Engineer: The target is a T9SS type A sorting domain-containing protein from the Bacteroidota/Chlorobiota group.

Target sequence: MLKENWTPGTGWNNYVFRIYVYNENYNWTEKLTQLWDGSVWKNYFRHLATWLDPVMVEEKQLISNSYYLFNNYPNPFNPSTVISYQLPVTGFVTLKIYDVLGNEVATLVNEEKPAGKYEVEFNATNLPSGTYFYSMTADGFSKTNKMIVIK

Starting minibinder: MTKEEKAEELITKIEIRNFIAQHLIEVIRTQKLSKEERKKKQEQVRELIKVIRKLKKELKKVMQ

Modelled complex:
Amino acid sequence: MLKENWTPGTGWNNYVFRIYVYNENYNWTEKLTQLWDGSVWKNYFRHLATWLDPVMVEEKQLISNSYYLFNNYPNPFNPSTVISYQLPVTGFVTLKIYDVLGNEVATLVNEEKPAGKYEVEFNATNLPSGTYFYSMTADGFSKTNKMIVIK
Amino acid sequence: MTKEEKAEELITKIEIRNFIAQHLIEVIRTQKLSKEERKKKQEQVRELIKVIRKLKKELKKVMQ
């Protein structure tokens, strides 16, 4: 049993282990994915990322050099909220909404975006009240947050 | 889709469901729930675990 007797506080992450190497700007440059095969941890994937260094001429730049998925606002919400995110480089972004069973109920972003900060409106008129999850992926970055729909 | 792309897709699906399951278990542990609410959330956790197991089997096949 691969933890068929789930124990509170231990979680399910003991099957996948990820090691990130970060540069001075806190952007990962190497991601090593290890999987447990039943007896040992094995290296399966190594991803290398090259980030464009910002061209700093002497001014204080407000350009963010990291991925970020912000908490949505308002939260709870009825029927609309705004989800904000940030890209340090051009890349393919997905932003998807999931229910409590992990079913995808909406796709808000599924395209290449230049570096920058973004806001996306989500309208939950056709969803029942409850807890939902939004998940961003881009170039090896992954983050999931929780939001609450009220009716 | 490459072998690596398929594996990353499956890993992402597992991670999302694990995040949700951890949230539901925390709710069950910390909140005052009616008998019916508790049963519903416990069933949701069991369903997530079932799907996670299926996805892990699928991932093993891709890795072979």

Analyst: All structures and binding effects here are computed predictions, not measurements.

Engineer: What is the verdict on E8Q/L59A/M63V?

Analyst: Neutral, as predicted. In the binder's first helix, E8 gives up salt bridges to target R18 and K31. In the second, the shortened side chains at 59 and 63 leave target L35, and 63 also leaves Y44 and F45. The binder adopts a different pose, which may offset those losses. The starting design remains the baseline.

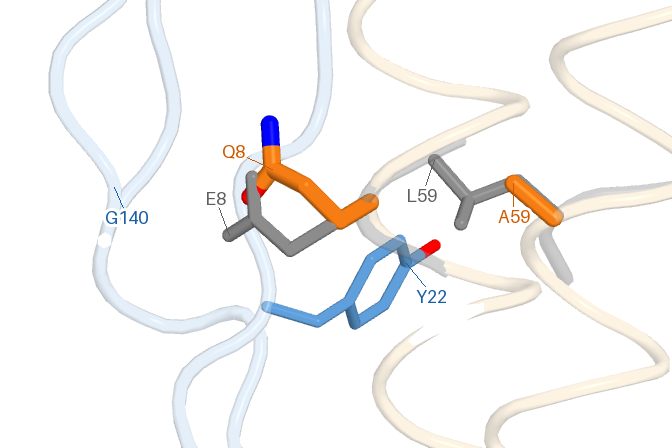
E8Q and L59A near target Y22 and G140, with the old binder laid onto the new pose, old side chains gray, new ones orange and target residues blue. Each close-up shows one of several predicted models, with close polar atoms joined by dashes; the description keeps to bonds found in a majority of the models.

Engineer: Does Q22N/I25M gain or lose affinity against the baseline?

Analyst: It gains predicted affinity. Binder Q22, in the first helix, only grazes target W12 and N13, whereas the shorter asparagine packs against target W6 and hydrogen-bonds to it. The flexible M25 keeps isoleucine's contact with W6 and reaches target L2, which binder I49 now touches too. Either substitution could be responsible, and both enter the baseline.

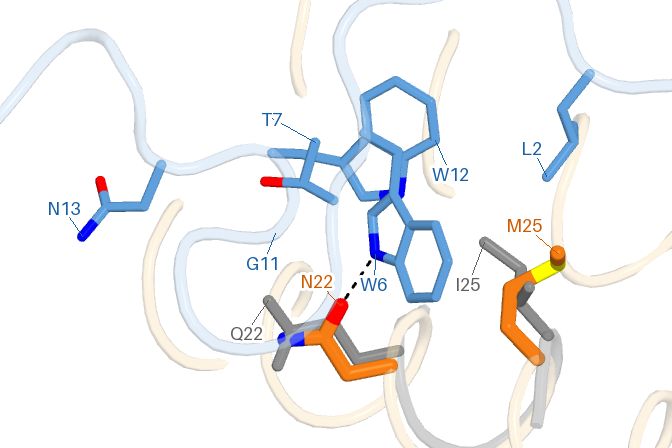
Q22N and I25M with target L2, W6, W12 and N13.

Engineer: Would I16V/H23Y/M63L hurt the binder's grip?

Analyst: No, it should improve it greatly. In the first helix, Y23 keeps histidine's packing on target F133 and K146, adding packing and a hydrogen bond with T131. V16 still rests on target Y98, while L63 adds target F45 to L35 and Y44. Elsewhere, binder E15 hydrogen-bonds to target S142, and V45 and I49 leave target L2. Tyrosine's longer reach and hydroxyl plausibly help, but its share isn't isolated. All three are carried forward.

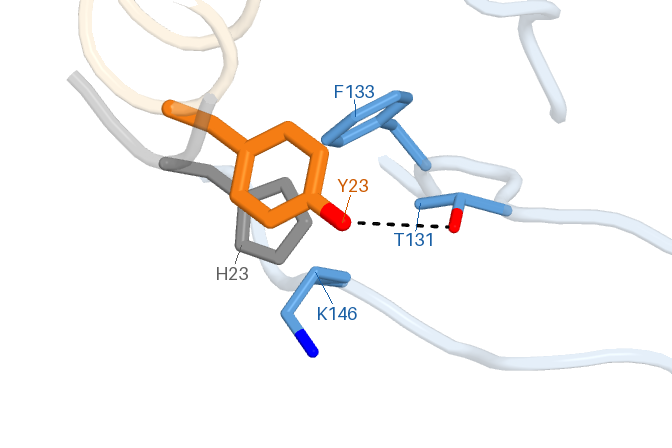
H23Y with target T131, F133 and K146.

Engineer: Is the effect of R17A/N22I/L63F positive, negative or null?

Analyst: Strongly negative in the prediction. Binder R17 loses its hydrogen bond to the backbone of target G102, and N22 loses the one it now makes to the backbone of P8. Neither alanine nor isoleucine has a side chain that can replace them. F63 keeps target L35 and Y44 but loses F45. The lost polar anchors may explain it, and the baseline stands.

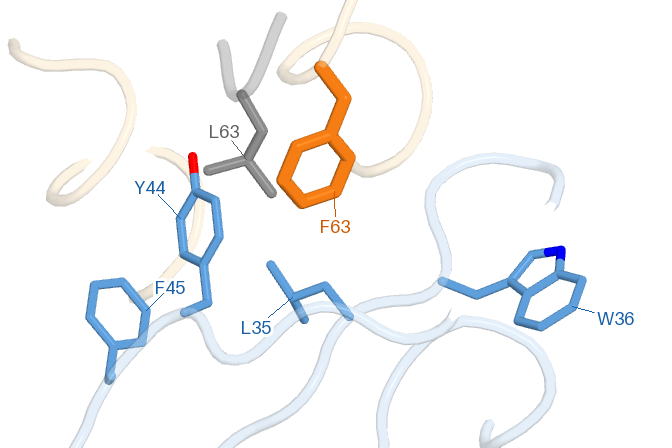
L63F with target L35, W36, Y44 and F45.

Engineer: What is the verdict on I20V/L24M?

Analyst: Highly detrimental, by the prediction. In the first helix, V20 still packs on target V100 and F133, and M24 only brushes V100, as leucine does. Binder R17 even gains a hydrogen bond to target N103. The contacts don't explain the drop, though the smaller valine might fill its hydrophobic site less well.

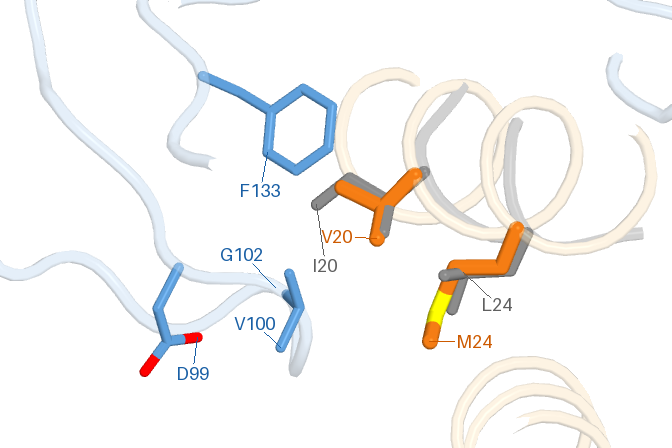
I20V and L24M with target D99, V100, G102 and F133.

Engineer: Does I20W gain or lose affinity?

Analyst: It loses much of its predicted affinity. Binder I20 nestles against target V100 and F133, and with tryptophan there is no reliable pose. I infer that the bulky indole doesn't fit that space.

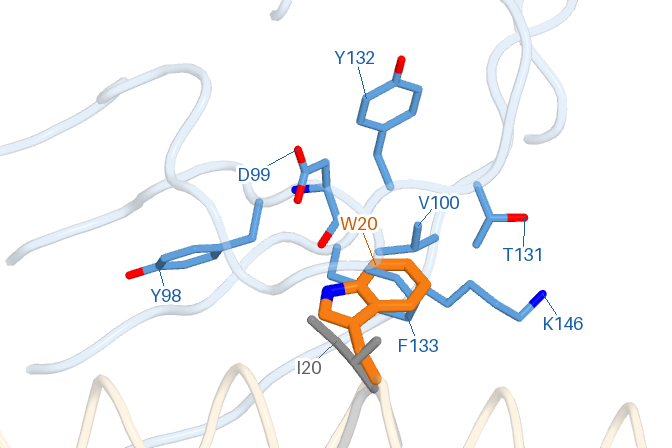
I20W laid onto the earlier pose, with target Y98, V100, T131 and F133.

Engineer: Would E15A/I20L/L59F hurt the grip?

Analyst: Yes, binding is expected to weaken sharply, and no dependable pose emerges. Alanine cannot make binder E15's salt bridge to target R18 or its hydrogen bond to S142. Leucine changes the branching against target V100 and F133, and phenylalanine adds bulk where L59 meets target L35. Any of these could be the cause.

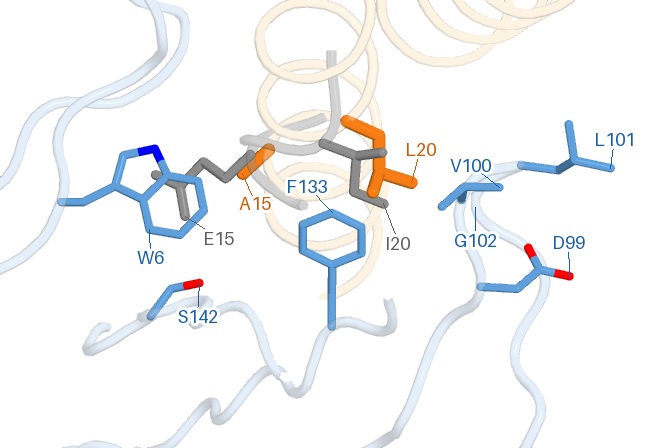
I20L and E15A with target V100, F133 and S142.

Engineer: Is E8I/N18R positive, negative or null?

Analyst: Markedly negative, as modelled. Binder I8 cannot keep glutamate's salt bridge to target R18. Further along the first helix, N18 hydrogen-bonds to target W12 and packs on N13, while the longer arginine merely skims N13, N14 and Y15. Both positions lose polar partners, so I can't divide the blame.

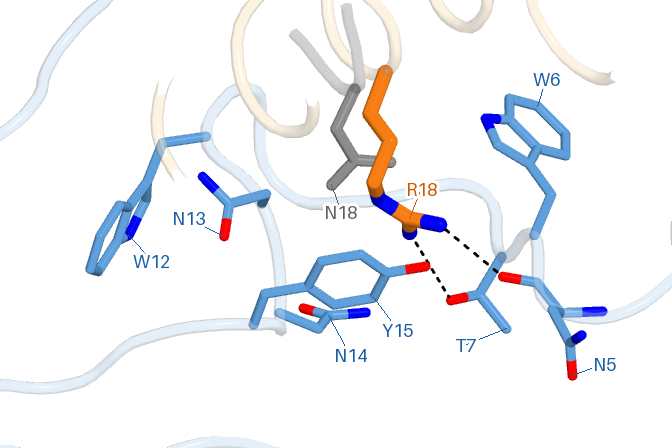
N18R with target W12, N13, N14 and Y15.

Engineer: And the verdict on I11T?

Analyst: Predicted to be beneficial. Binder I11, in the first helix, packs on target V16 and L35. With threonine the pose shifts, and T11 packs on target Y20 and W28 while hydrogen-bonding to Y22. A methyl beside a hydroxyl seems well suited to these aromatic residues with polar edges. Binder E4 trades target H47 for W6, E8 packs on R18 and Y20, and A7 and I14 lose their old partners. This mutant becomes the baseline.

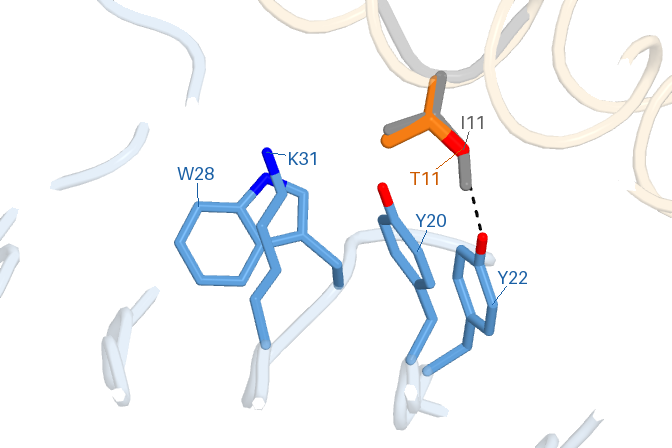
I11T with target Y20, Y22, W28 and K31, the old binder laid onto the new pose.

Engineer: Does F19L gain or lose affinity?

Analyst: It loses heavily in predicted affinity. Binder F19, midway along the first helix, lies against target F133, T144 and N145. Leucine is also hydrophobic, yet yields no trustworthy pose, which suggests that this strand surface needs the broad, flat ring.

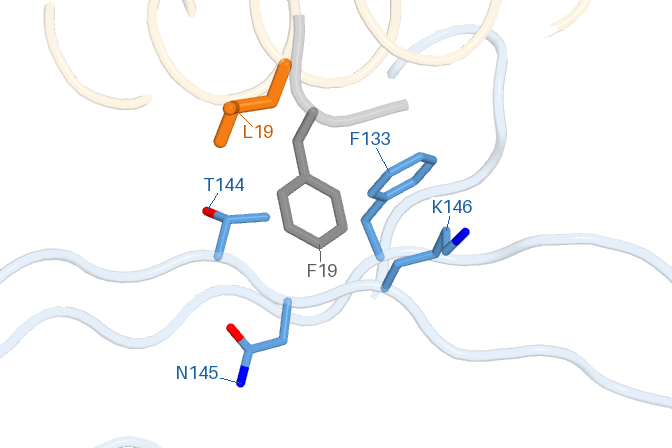
F19L with target F133, T144, N145 and K146.

Engineer: Would F19A/Q44G hurt the grip?

Analyst: Yes, it should weaken it severely. Binder A19 reaches only target T144. In the second helix, G44 loses glutamine's packing on target L101 and may loosen the helix, and binder E47 leaves L101 too. The result fits a need for the ring at 19, although glycine may contribute.

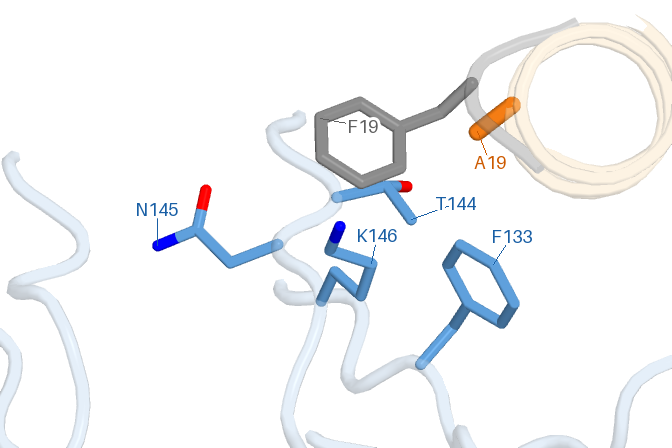
F19A with target F133, T144, N145 and K146.

Engineer: Is Y23K positive, negative or null?

Analyst: The prediction is strongly negative. Binder Y23 packs on target T131, F133 and K146, and lysine leaves no credible pose. It removes the ring that both histidine and tyrosine offer, and its positive charge may be unwelcome beside K146.

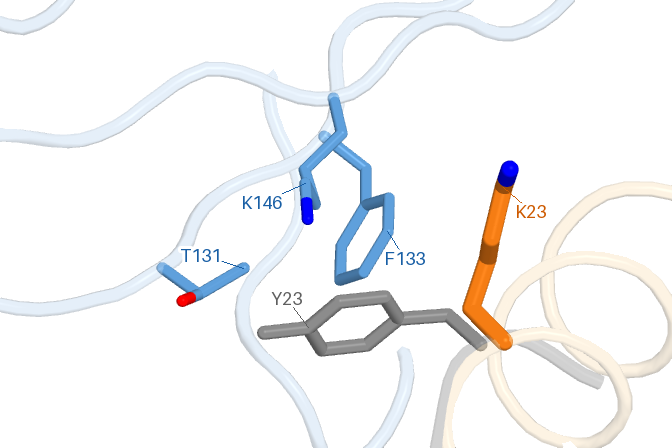
Y23K with target T131, F133 and K146.

Engineer: What is the verdict on E4D/E15D?

Analyst: Neutral in the model. Early in the first helix, D4 only grazes target W6, where glutamate packs. D15 loses the hydrogen bond to target S142 and the packing on W28, but keeps the hydrogen bond to W28 and the salt bridge to K31. Preserving the carboxylate may be enough. The baseline is unchanged.

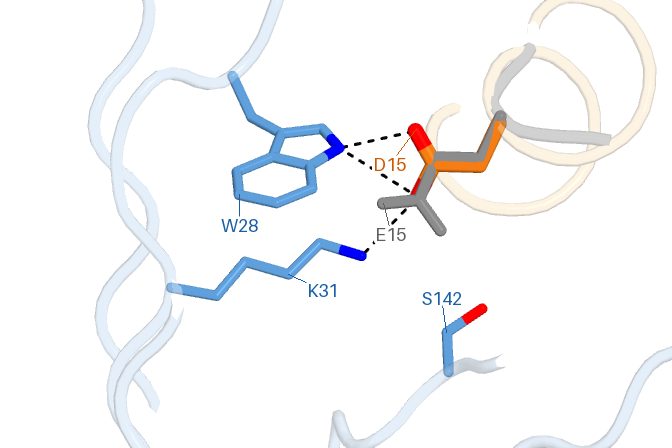
E15D with target W28, K31 and S142.

Engineer: Does A7T gain or lose affinity?

Analyst: It loses a great deal of predicted affinity. Binder A7 packs on target W6, whereas threonine finds no stable partner. Binder E8 also loses packing on target R18 and Y20, and T11 on Y20. Threonine's branching close to the backbone may disturb this end of the first helix.

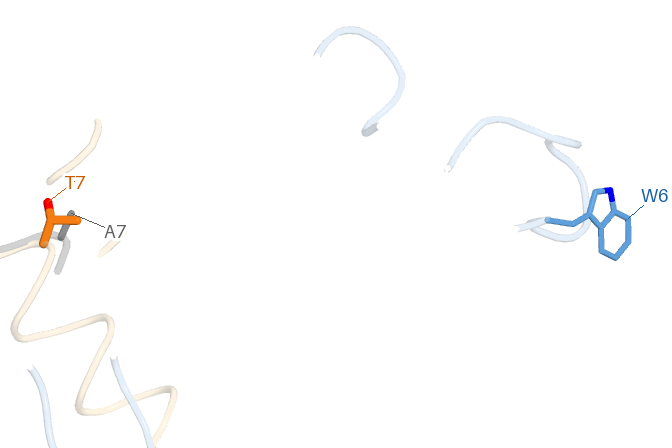
A7T with target W6.

Engineer: Would E5Q/A7L hurt the grip?

Analyst: No, binding should hold steady, so the baseline stays. Binder position 5 has no lasting target contact either way, and L7 packs on target N5 instead of W6. E4 and E8 lose packing, but binder N18 gains a hydrogen bond to target N27, and N22 to the backbone of P54. These may compensate, and size alone seems unlikely to be threonine's problem at 7.

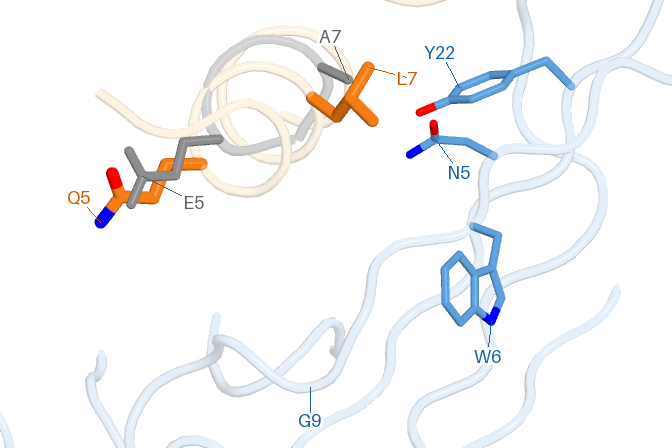
A7L and E5Q with target N5, W6, G9 and Y22.

Engineer: Is K60R positive, negative or null?

Analyst: Null, as computed. Late in the second helix, either long, positive side chain packs on target Y26, so they appear interchangeable. Binder E8 loses packing on target R18 at no evident cost. Lysine stays.

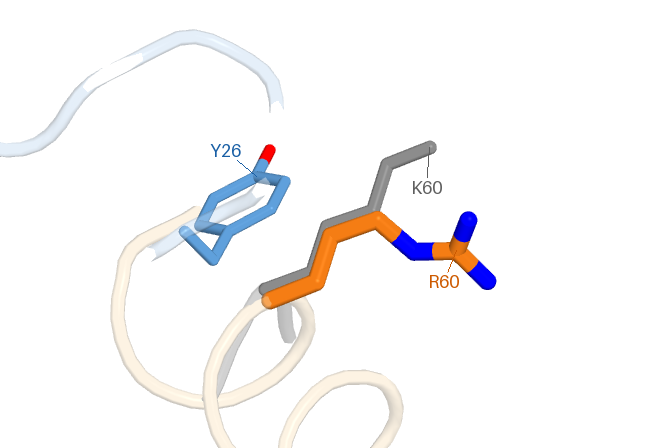
K60R with target Y26.

Engineer: What is the verdict on E8L/V16I?

Analyst: Detrimental, according to the prediction. Binder L8 keeps target Y20 but loses the packing and salt bridge with R18, while I16 touches target Y98 just as valine does. Binder L63 also leaves target E4. The missing charge is a plausible cause in this pose, though the added bulk at 16 could matter too.

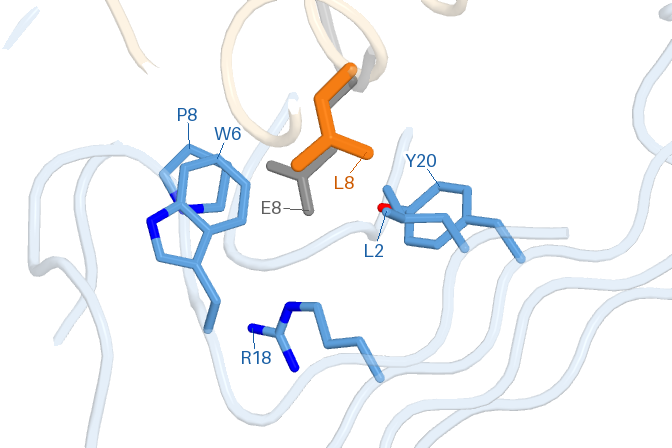
E8L with target W6, R18 and Y20.

Engineer: Does L48Y/K56V gain or lose affinity?

Analyst: It loses substantial predicted affinity, and the pose changes. In the second helix, Y48 keeps leucine's packing on target L101 and adds hydrogen bonds to the backbone of V100, L101 and G102. But V56 abandons everything lysine does with the target: a salt bridge to D53, hydrogen bonds to N27 and the N25 backbone, and packing on N25 and Y26. That loss may outweigh the new bonds, or tyrosine may itself displace the binder.

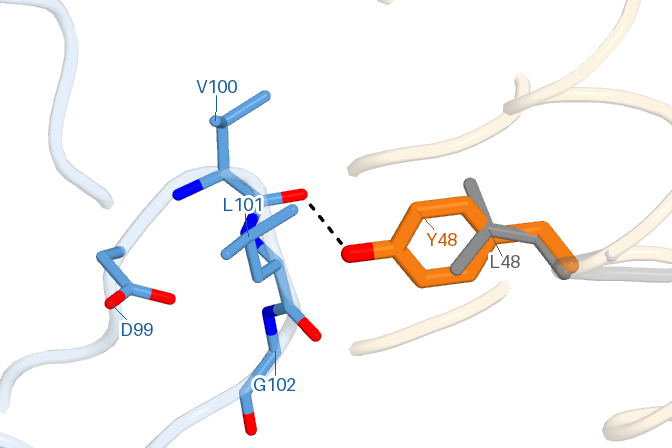
L48Y with target D99, V100, L101 and G102, the old binder laid onto the new pose.

Engineer: Would F19N hurt the grip?

Analyst: Yes, the model predicts far weaker binding. Binder N19 packs on target T144 and hydrogen-bonds to it, but loses F133 and N145. A small polar amide apparently cannot replace the ring's hydrophobic coverage.

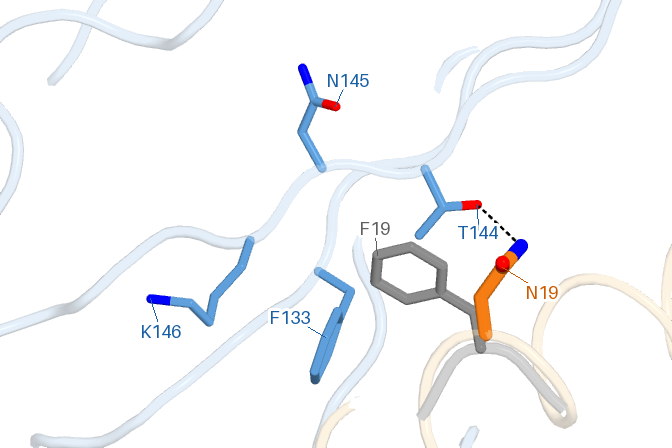
F19N with target F133, T144, N145 and K146.

Engineer: Which design is best overall?

Analyst: The baseline carrying I11T/I16V/Q22N/H23Y/I25M/M63L. Its predicted binding is far better than the starting design's, with a confidently modelled interface.

Final sequence: MTKEEKAEELTTKIEVRNFIANYLMEVIRTQKLSKEERKKKQEQVRELIKVIRKLKKELKKVLQ

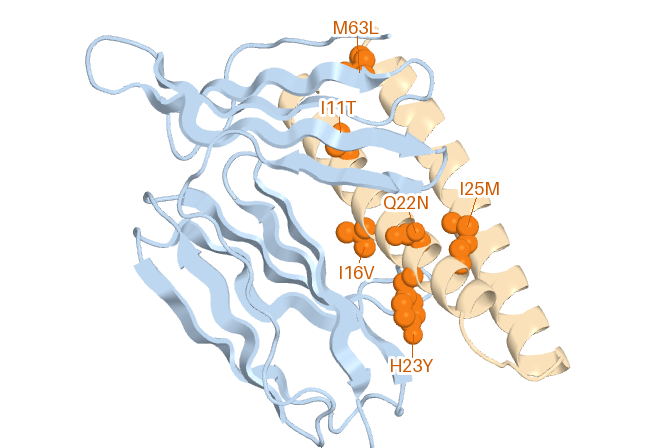
The final complex, with the target pale blue, the binder pale orange and side chains that differ from the start as orange spheres.

Engineer: What does this target want from a binder?

Analyst: The predictions favor a closely fitted first-helix core around target F133: phenylalanine at binder position 19, isoleucine at 20 and tyrosine at 23. They also favor threonine at 11, hydrogen-bonding to target Y22, and an acid at 15 facing target W28 and K31. Alanine suits 7, where leucine also seems tolerated.

Evidence from combined substitutions, which is less certain, supports keeping binder E8 against target R18, R17 against the G102 backbone and K56 against D53. The second helix also covers target L101 with Q44, E47 and L48, and target Y22 and Y26 with L59 and L63, while position 60 accepts lysine or arginine.

The predictions argue against removing the rings at 19 or 23, crowding 20, placing threonine at 7, or swapping those charged anchors for hydrophobic side chains.